The starting design is a 94-residue helical minibinder against a DUF732 domain-containing protein from Mycobacteriaceae.

Target sequence: MRKTLTAIALLCLATPWSANAEPSKEDRVKAAFQDAGIPATEHHPAMLAFAVCLQRKAATHDAVVASLRSGDLKTFTKDQVESVVTISEQIWCPATDLK

Starting design: MSEKKIEKLVKKALKSPEARRELFEILKGASPEEKKKMIKVADKVLNDINSKPALILLAIMLTIARLDEQPPEIKKRLLKAIEEEEKELNEQLN

This is the structural model for those sequences.
């Protein structure tokens, strides 16, 4: 009986060590969107953040919010779109690239 | 264009500048409905691959699909930003 419990414990310990792993920008953006109550879309969170950053190189924060509200995120509330853009800016976008 | 053809072209565009140019021209000239279809297929394919080049390609495609909706000054800046990101994509091919 004790030997069978040991075998089960060994299977549970098969996970890799990750003590030095820091969350990626992808993981941080995904978590921040979830914490802000952002609905799941067909787009991966990191792709949406990167697309925001690409557009923010060319346009202001408010212009990007307006563009997303009229297009890809038209089913989202204003506050949800604002959160998408703000979170993307804070976590994904390099500060030097923002218009 | 069929979903299978879109998927094949998207996968080629990830590794081939020539296929990528073809993909971008088709996307730019597509009707609004066809643009949505192409983006939906590309999103599924490129998210399944889940790599930095796939992420870059998908973000560029999303931006190209909305390019004609932008004021001329914003469109010009977006084209420059797309060019910069495509350089990053090409560097990742090696």
């Amino acid at each position: 009986m004790r030997k069978t419990l040991t075998a089960i414990a060994l299977l549970c310990l098969a996970t890799p060590w990750s003590a030095n792993a820091e969350p990626s920008k992808e993981d941080r953006v995904k978590a921040a969107f979830q914490d802000a109550g952002i609905p799941a879309t067909e787009h991966h969170p990191a792709m949406l953040a990167f697309a925001v950053c690409l557009q923010r190189k060319a346009a202001t924060h408010d212009a990007v919010v307006a563009s997303l509200r009229s297009g890809d995120l038209k089913t989202f509330t204003k506050d949800q779109v604002e959160s998408v853009v703000t979170i993307s800016e804070q976590i994904w976008c390099p500060a030097t690239d923002l218009k | 264009m069929s979903e299978k053809k879109i998927e094949k072209l998207v996968k080629k565009a990830l590794k081939s500048p020539e296929a990528r140019r073809e993909l971008f021209e088709i996307l730019k000239g597509a009707s609004p409905e066809e643009k949505k279809k192409m983006i939906k297929v590309a999103d599924k394919v490129l998210n399944d691959i889940n790599s930095k080049p796939a992420l870059i390609l998908l973000a560029i495609m999303l931006t190209i699909a909305r390019l004609d909706e932008q004021p001329p000054e914003i469109k010009k800046r977006l084209l420059k930003a797309i060019e910069e990101e495509e350089k990053e994509l090409n560097e990742q091919l090696n």

Binder helix 4 lays Leu55, Ile56, Leu58, Ala59, Leu62 and Thr63 along a mostly nonpolar target surface that includes Met47, Phe50, Ala51 and Leu54. Helix 5 covers the target's Lys57, Ala58 and Ala59, while Asp43 in helix 3 hydrogen-bonds to target His43. All structures and binding outcomes here are computed, and none has been checked by experiment.

## Design 1

What does A59L, in binder helix 4, do to the starting design?

Result: Predicted affinity falls sharply. Binder Ala59 sits against target Phe50 and Ala51, and with leucine there the complex has no reliable model. The longer side chain probably cannot fit where the helices meet so closely. The start remains the running best.

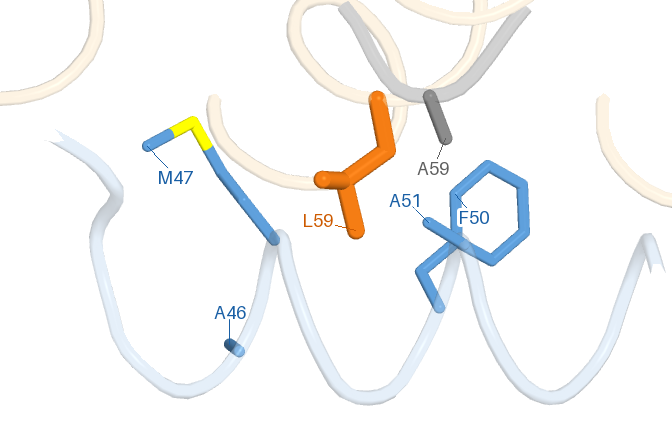
A59L beside target Met47, Phe50 and Ala51, with the old side chain gray, the new one orange and target residues blue. Throughout, dashed lines are the polar contacts of just the one model drawn; only those that persist from model to model count as bonds in the text.

## Design 2

How do Q70T, in a binder loop, and I74L, in helix 5, fare together?

Result: The design is predicted to bind far worse. Binder Gln70 only grazes target Ser67, while Ile74 rests on target Ala59. The variant cannot be placed with confidence, so it is unclear whether the shorter loop residue or the differently branched leucine is responsible. Neither is kept.

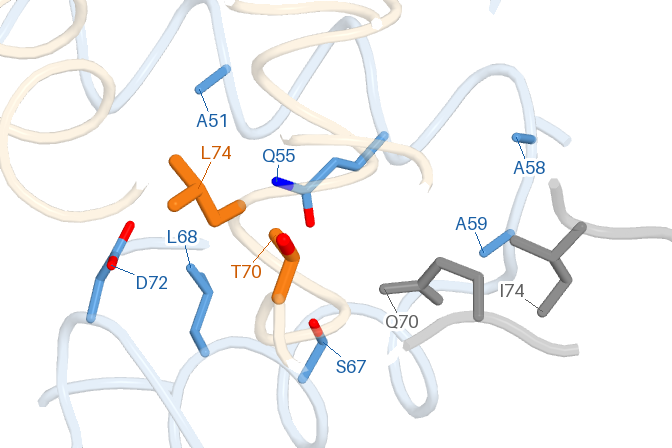
Q70T and I74L laid onto the earlier design's pose, near target Ala59 and Ser67.

## Design 3

What follows from R77Q and L78M, neighbors in helix 5?

Result: It scores far below the running best, with no dependable binding arrangement. Binder Arg77 lies on target Ala58 and hydrogen-bonds to its backbone, and Leu78 touches target Gln55 and Ala58. Glutamine removes a positive charge near target Lys99, but the pair may loosen the hold on Ala58. Both are dropped.

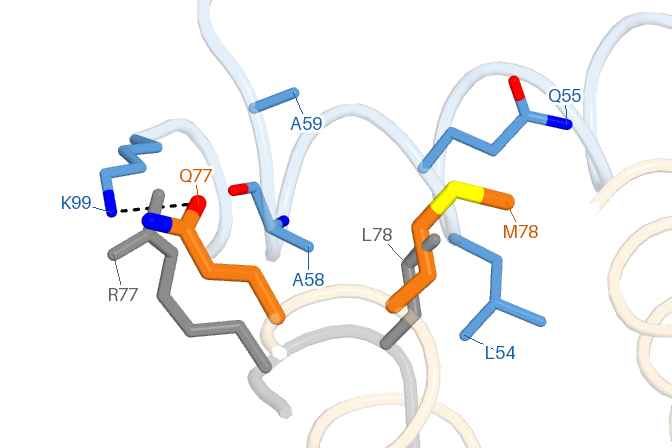
R77Q and L78M near target Gln55, Ala58 and Lys99.

## Design 4

How does L46Y, in helix 3, change the prediction?

Result: Predicted affinity increases. Binder Leu46 has no consistent target contact, whereas tyrosine lays its ring against target His44 and hydrogen-bonds to Glu26. That added reach apparently outweighs the loss of binder Asp43's contacts with target His43 and Thr63's with target Leu54. This becomes the running best.

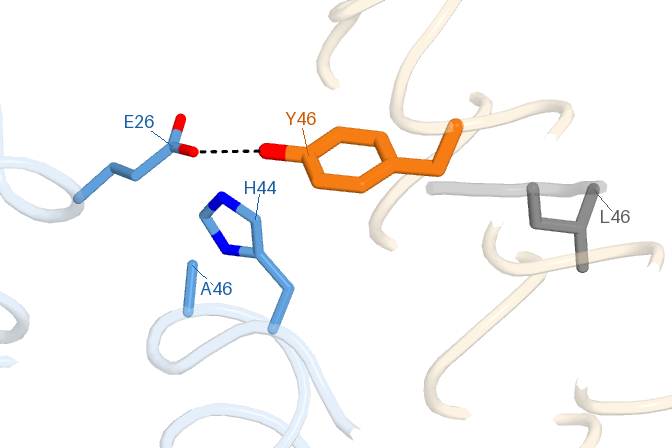
L46Y with target Glu26, His44 and Ala46.

## Design 5

What happens when I60R in helix 4 accompanies A81I in helix 5?

Result: The design is expected to be a weaker binder. Position 60 only brushes target Leu54, before and after. Ile81 extends alanine's contact with target Lys57 to Leu54 and Ala58, and packing grows nearby, but binder Glu84 loses its salt bridge to Lys57, and Leu55 and Glu85 leave target Phe50. Either swap could be the cause, and neither is kept.

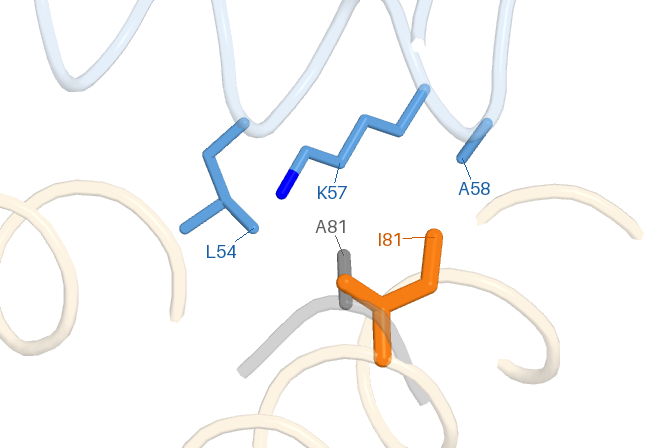
A81I against target Leu54, Lys57 and Ala58.

## Design 6

What is the effect of R77F alone?

Result: Predicted affinity is much lower, and no convincing complex emerges. Phenylalanine can neither donate arginine's hydrogen bond to the target Ala58 backbone nor bend like its flexible chain. Those features seem to matter more than any repulsion from target Lys99. Arg77 stays.

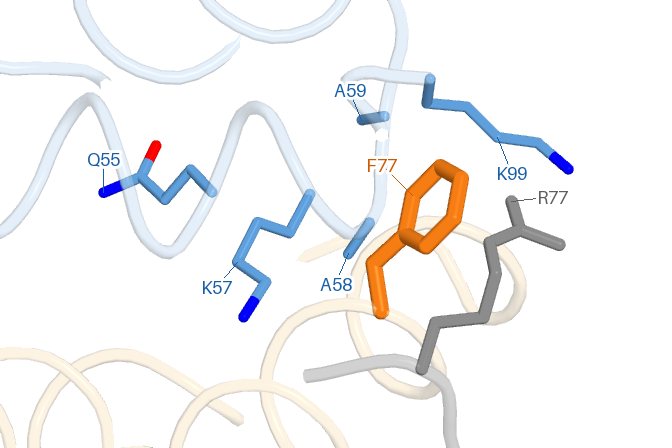
R77F laid onto the earlier design's pose, near target Ala58 and Lys99.

## Design 7

How does R66Y, in helix 4, compare with the running best?

Result: It is predicted to bind worse. Binder Arg66 forms a salt bridge with target Asp72. Tyrosine still touches Asp72 and hydrogen-bonds to it, but lacks the charge. The lost pairing may contribute, as may the fit of this particular side chain. The swap is set aside.

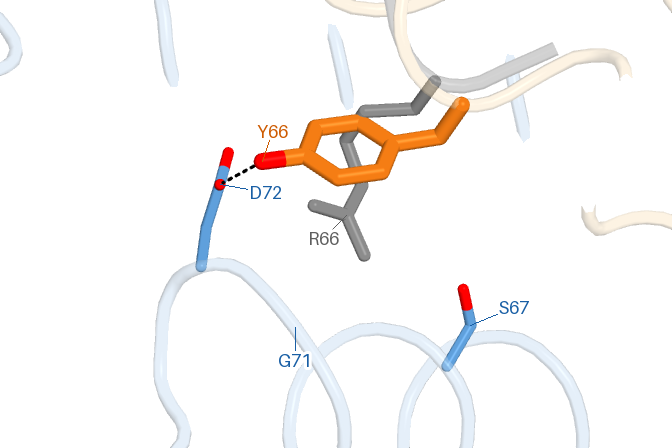
R66Y beside target Ser67, Gly71 and Asp72.

## Design 8

What comes of N47D in helix 3 together with I74V in helix 5?

Result: The pair scores above the running best. Where binder Asn47 skims target His44, aspartate packs against it and forms a hydrogen bond, and the smaller Val74 still covers target Ala59. Binder Asp43 also gains a hydrogen bond to His44, and Arg66 one to target Gln55. The polar contacts could explain the gain, though neither swap is isolated. Both carry forward.

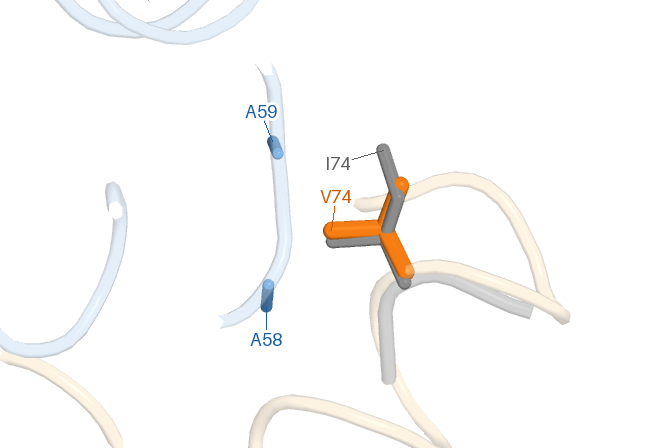
I74V next to target Ala58 and Ala59.

## Design 9

What if D43N and R66Q replace two charged side chains with neutral amides?

Result: Predicted affinity is about the same. Binder Asn43 packs on target His44 and forms hydrogen bonds involving both backbones. Gln66 keeps arginine's bond to target Gln55 but gives up Ser67 and the Asp72 salt bridge. Helix 4 gains contact with target Ala51, Leu54 and Asp72, so gains and losses may cancel. The running best stands.

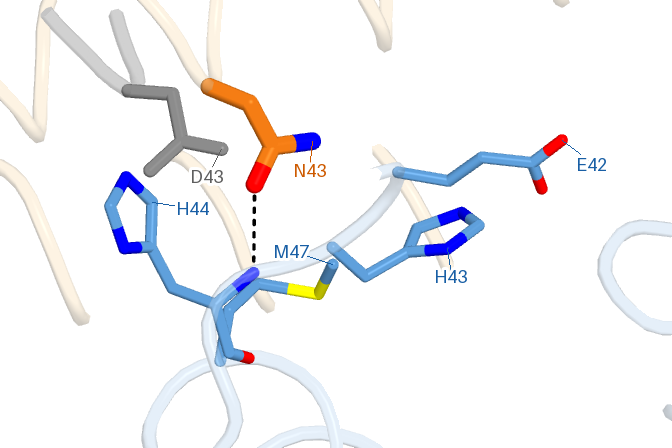
D43N among target Glu42, His43, His44 and Met47.

## Design 10

How do L58M and R66M, both in helix 4, perform?

Result: The design scores about level with the running best. Binder Met58 touches target Met47 just as leucine does. Met66 trades arginine's polar bonds for packing on target Leu68 and Asp72, while binder Leu62 and Thr63 pick up target His43 and Leu54. Packing may make up for the salt bridge here. Neither swap is adopted.

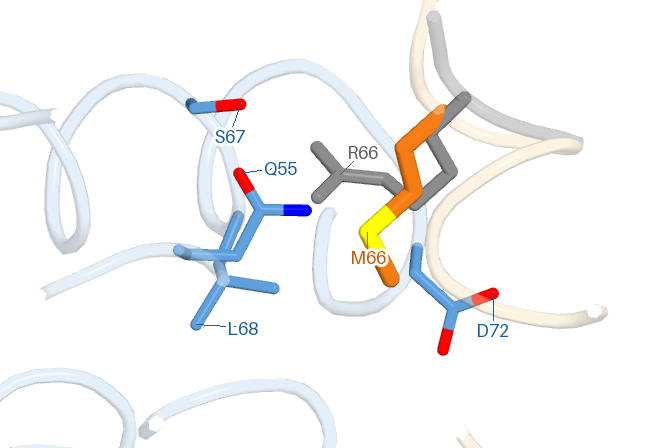
R66M near target Gln55, Ser67, Leu68 and Asp72.

## Design 11

What happens when A59L is combined with V74W?

Result: It is expected to be a far weaker binder, and its placement is uncertain. Binder Ala59 and Val74 are compact residues resting on target Phe50 and Ala59, respectively, so both swaps may crowd the interface. A59L alone has already caused a large predicted loss, leaving tryptophan's share unknown. Both are discarded.

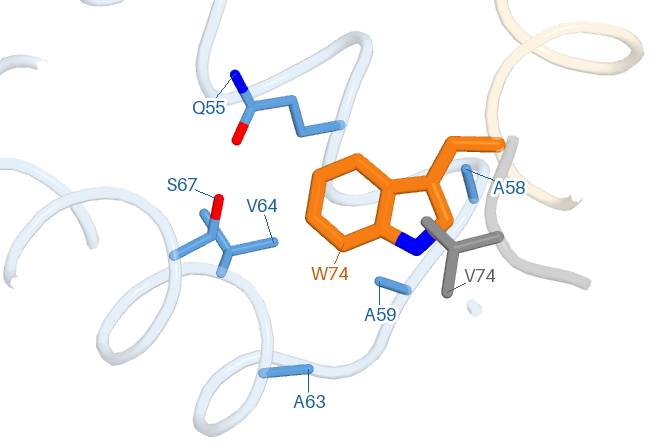
V74W near target Gln55, Ala58, Ala59 and Ser67.

## Design 12

What does D43N do when paired with L62F in helix 4?

Result: The design is predicted to bind better. Binder Phe62 keeps leucine's contacts with target Met47 and Ala51 and also reaches His43, Leu68 and Asp72. Asn43 loses aspartate's hydrogen bond to target His44 and only grazes that loop. The broad ring filling spare room is the likelier explanation, though it is never tested alone. Both swaps join the running best.

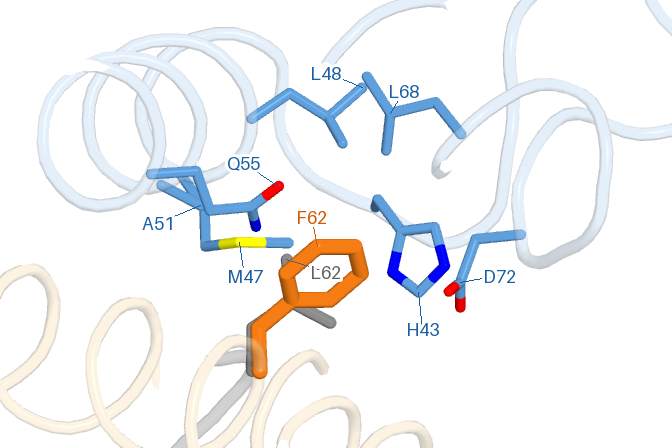
L62F among target His43, Met47, Ala51, Leu68 and Asp72.

## Design 13

How does R77Y fare in helix 5?

Result: Predicted affinity decreases. Binder Tyr77 still lies on target Ala58, but the backbone hydrogen bond and the contact with Lys99 disappear. As with phenylalanine, a rigid ring seems a poor substitute for arginine's long, flexible hydrogen-bond donor. Arg77 is retained.

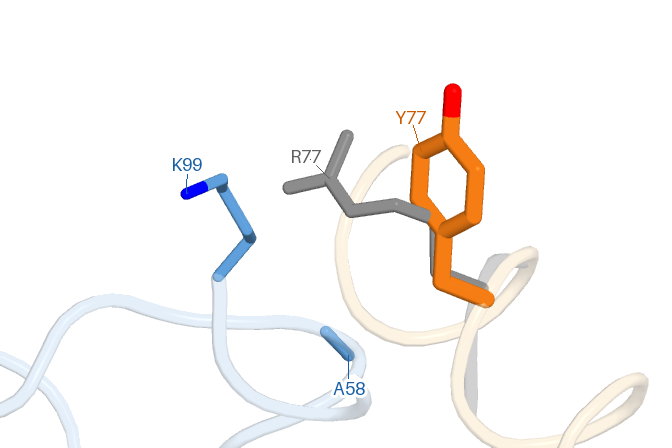
R77Y with target Ala58 and Lys99.

## Design 14

What is the outcome of A59V with R66F?

Result: Predicted affinity is essentially unchanged. Binder Val59 extends alanine's contact with target Phe50 to Met47, Ala51 and Leu54, suggesting room for a short branched residue, though not for leucine. Phe66 packs on target Gln55 and Ser67 but gives up the polar bonds to Ser67 and Asp72, and binder Ala81 leaves target Lys57. The effects may offset each other, and neither swap is kept.

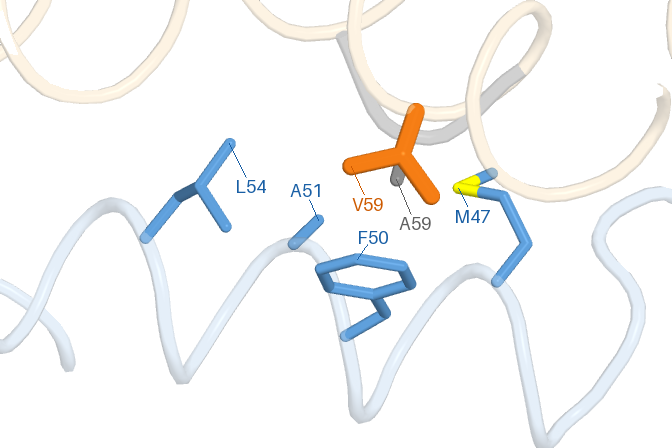
A59V against target Met47, Phe50, Ala51 and Leu54.

## Design 15

How do K40R in helix 3 and A81V in helix 5 affect the design?

Result: Predicted affinity is higher. Binder Val81 keeps alanine's contact with target Lys57 and adds Leu54, a suitably nonpolar partner. Arg40 just reaches target Glu42, where lysine has no lasting contact. Valine may fill a small gap more comfortably than isoleucine, but each is tested with a different companion swap. This is the new running best.

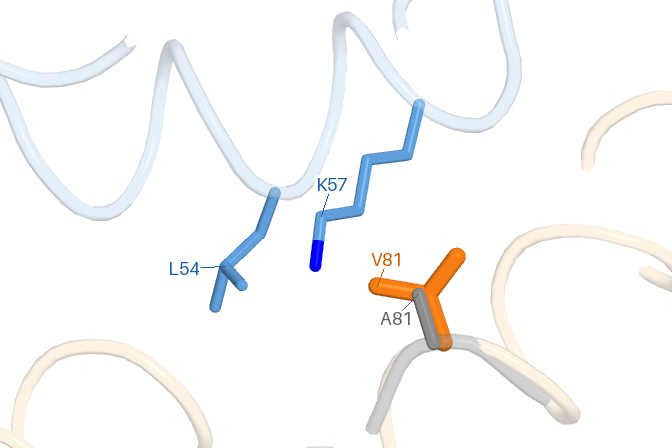
A81V beside target Leu54 and Lys57.

## Design 16

What do I49V in helix 3 and K52P in helix 4 change?

Result: The design is predicted to bind about as well as the running best. Neither position holds a target contact before or after, which fits the outcome. Binder Arg66 exchanges a hydrogen bond to the target Ser67 backbone for one to Gln55. The swaps are not carried forward.

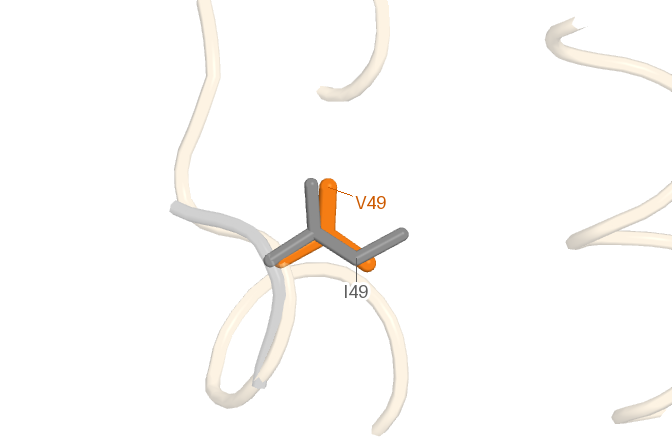
I49V, with no target residue close enough to draw.

## Design 17

What happens with P17A in helix 2 and L58F in helix 4?

Result: The pair scores below the running best. Binder position 17 stays off the interface, and Phe58 touches target Met47 as leucine does. Binder Thr63 gains a hydrogen bond to target Gln55, while Glu85 loses target Phe50. These shifts do not clearly explain the decline. Both swaps are dropped.

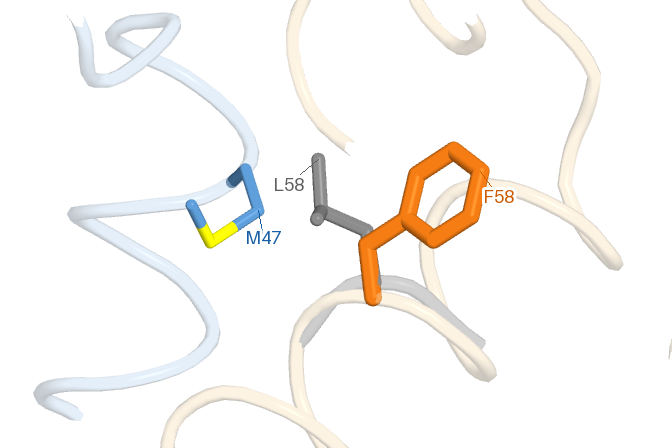
L58F next to target Met47.

## Design 18

How does L58F fare alongside I56V?

Result: This design is expected to be a weaker binder. Binder Val56 keeps isoleucine's contact with target Phe50, and binder Ala59 gains target Ala51, but Phe58 now hardly reaches target Met47. Both designs containing L58F decline, suggesting that a ring fits poorly here, although neither isolates it. The running best is unchanged.

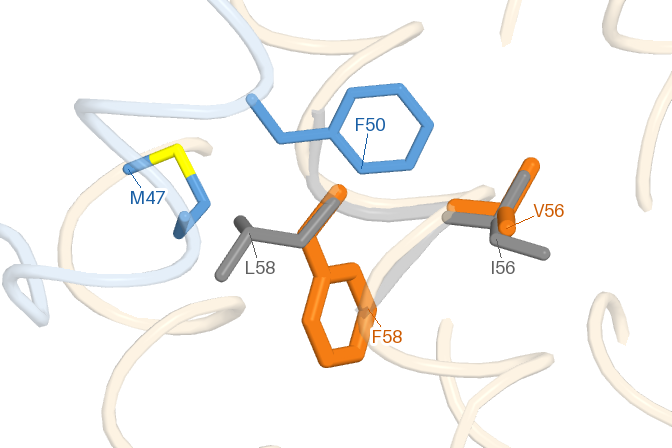
I56V and L58F near target Met47 and Phe50.

## The overall best

Design 15 is the overall best, carrying K40R, D43N, L46Y, N47D, L62F, I74V and A81V. It is predicted to bind far better than the start, with a confidently modelled interface.

Final design: MSEKKIEKLVKKALKSPEARRELFEILKGASPEEKKKMIRVANKVYDDINSKPALILLAIMFTIARLDEQPPEVKKRLLKVIEEEEKELNEQLN

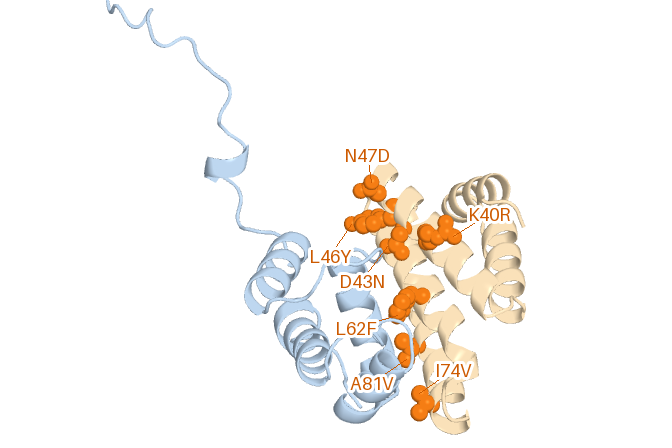
The whole final complex, with the target pale blue, the binder pale orange and side chains that differ from the start as orange spheres.

## What this target wants

The predictions favor a closely fitted nonpolar helix over target Met47, Phe50 and Ala51. Binder Leu55, Ile56 and Leu58 supply aliphatic packing, position 59 needs a small side chain, and position 62 suits an aromatic ring reaching toward target Leu68.

On helix 5, the predictions favor Arg77 for its hydrogen bond to the target Ala58 backbone, with Leu78 beside it. Compact valines suit position 74, against target Ala59, and position 81, against target Leu54 and Lys57, although both arrive in paired swaps.

At the edges, binder Tyr46 and Asn43 engage the target's His43 and His44 loop. Binder Arg66 bonds to target Ser67 and Asp72, but appears more replaceable than Arg77, since glutamine, methionine and phenylalanine each leave predicted affinity level when paired with another swap.

The predictions argue against leucine at binder position 59, tyrosine at 66, aromatic rings at 77 and, less certainly, phenylalanine at 58. Added bulk is favored only where the target appears to leave room for it.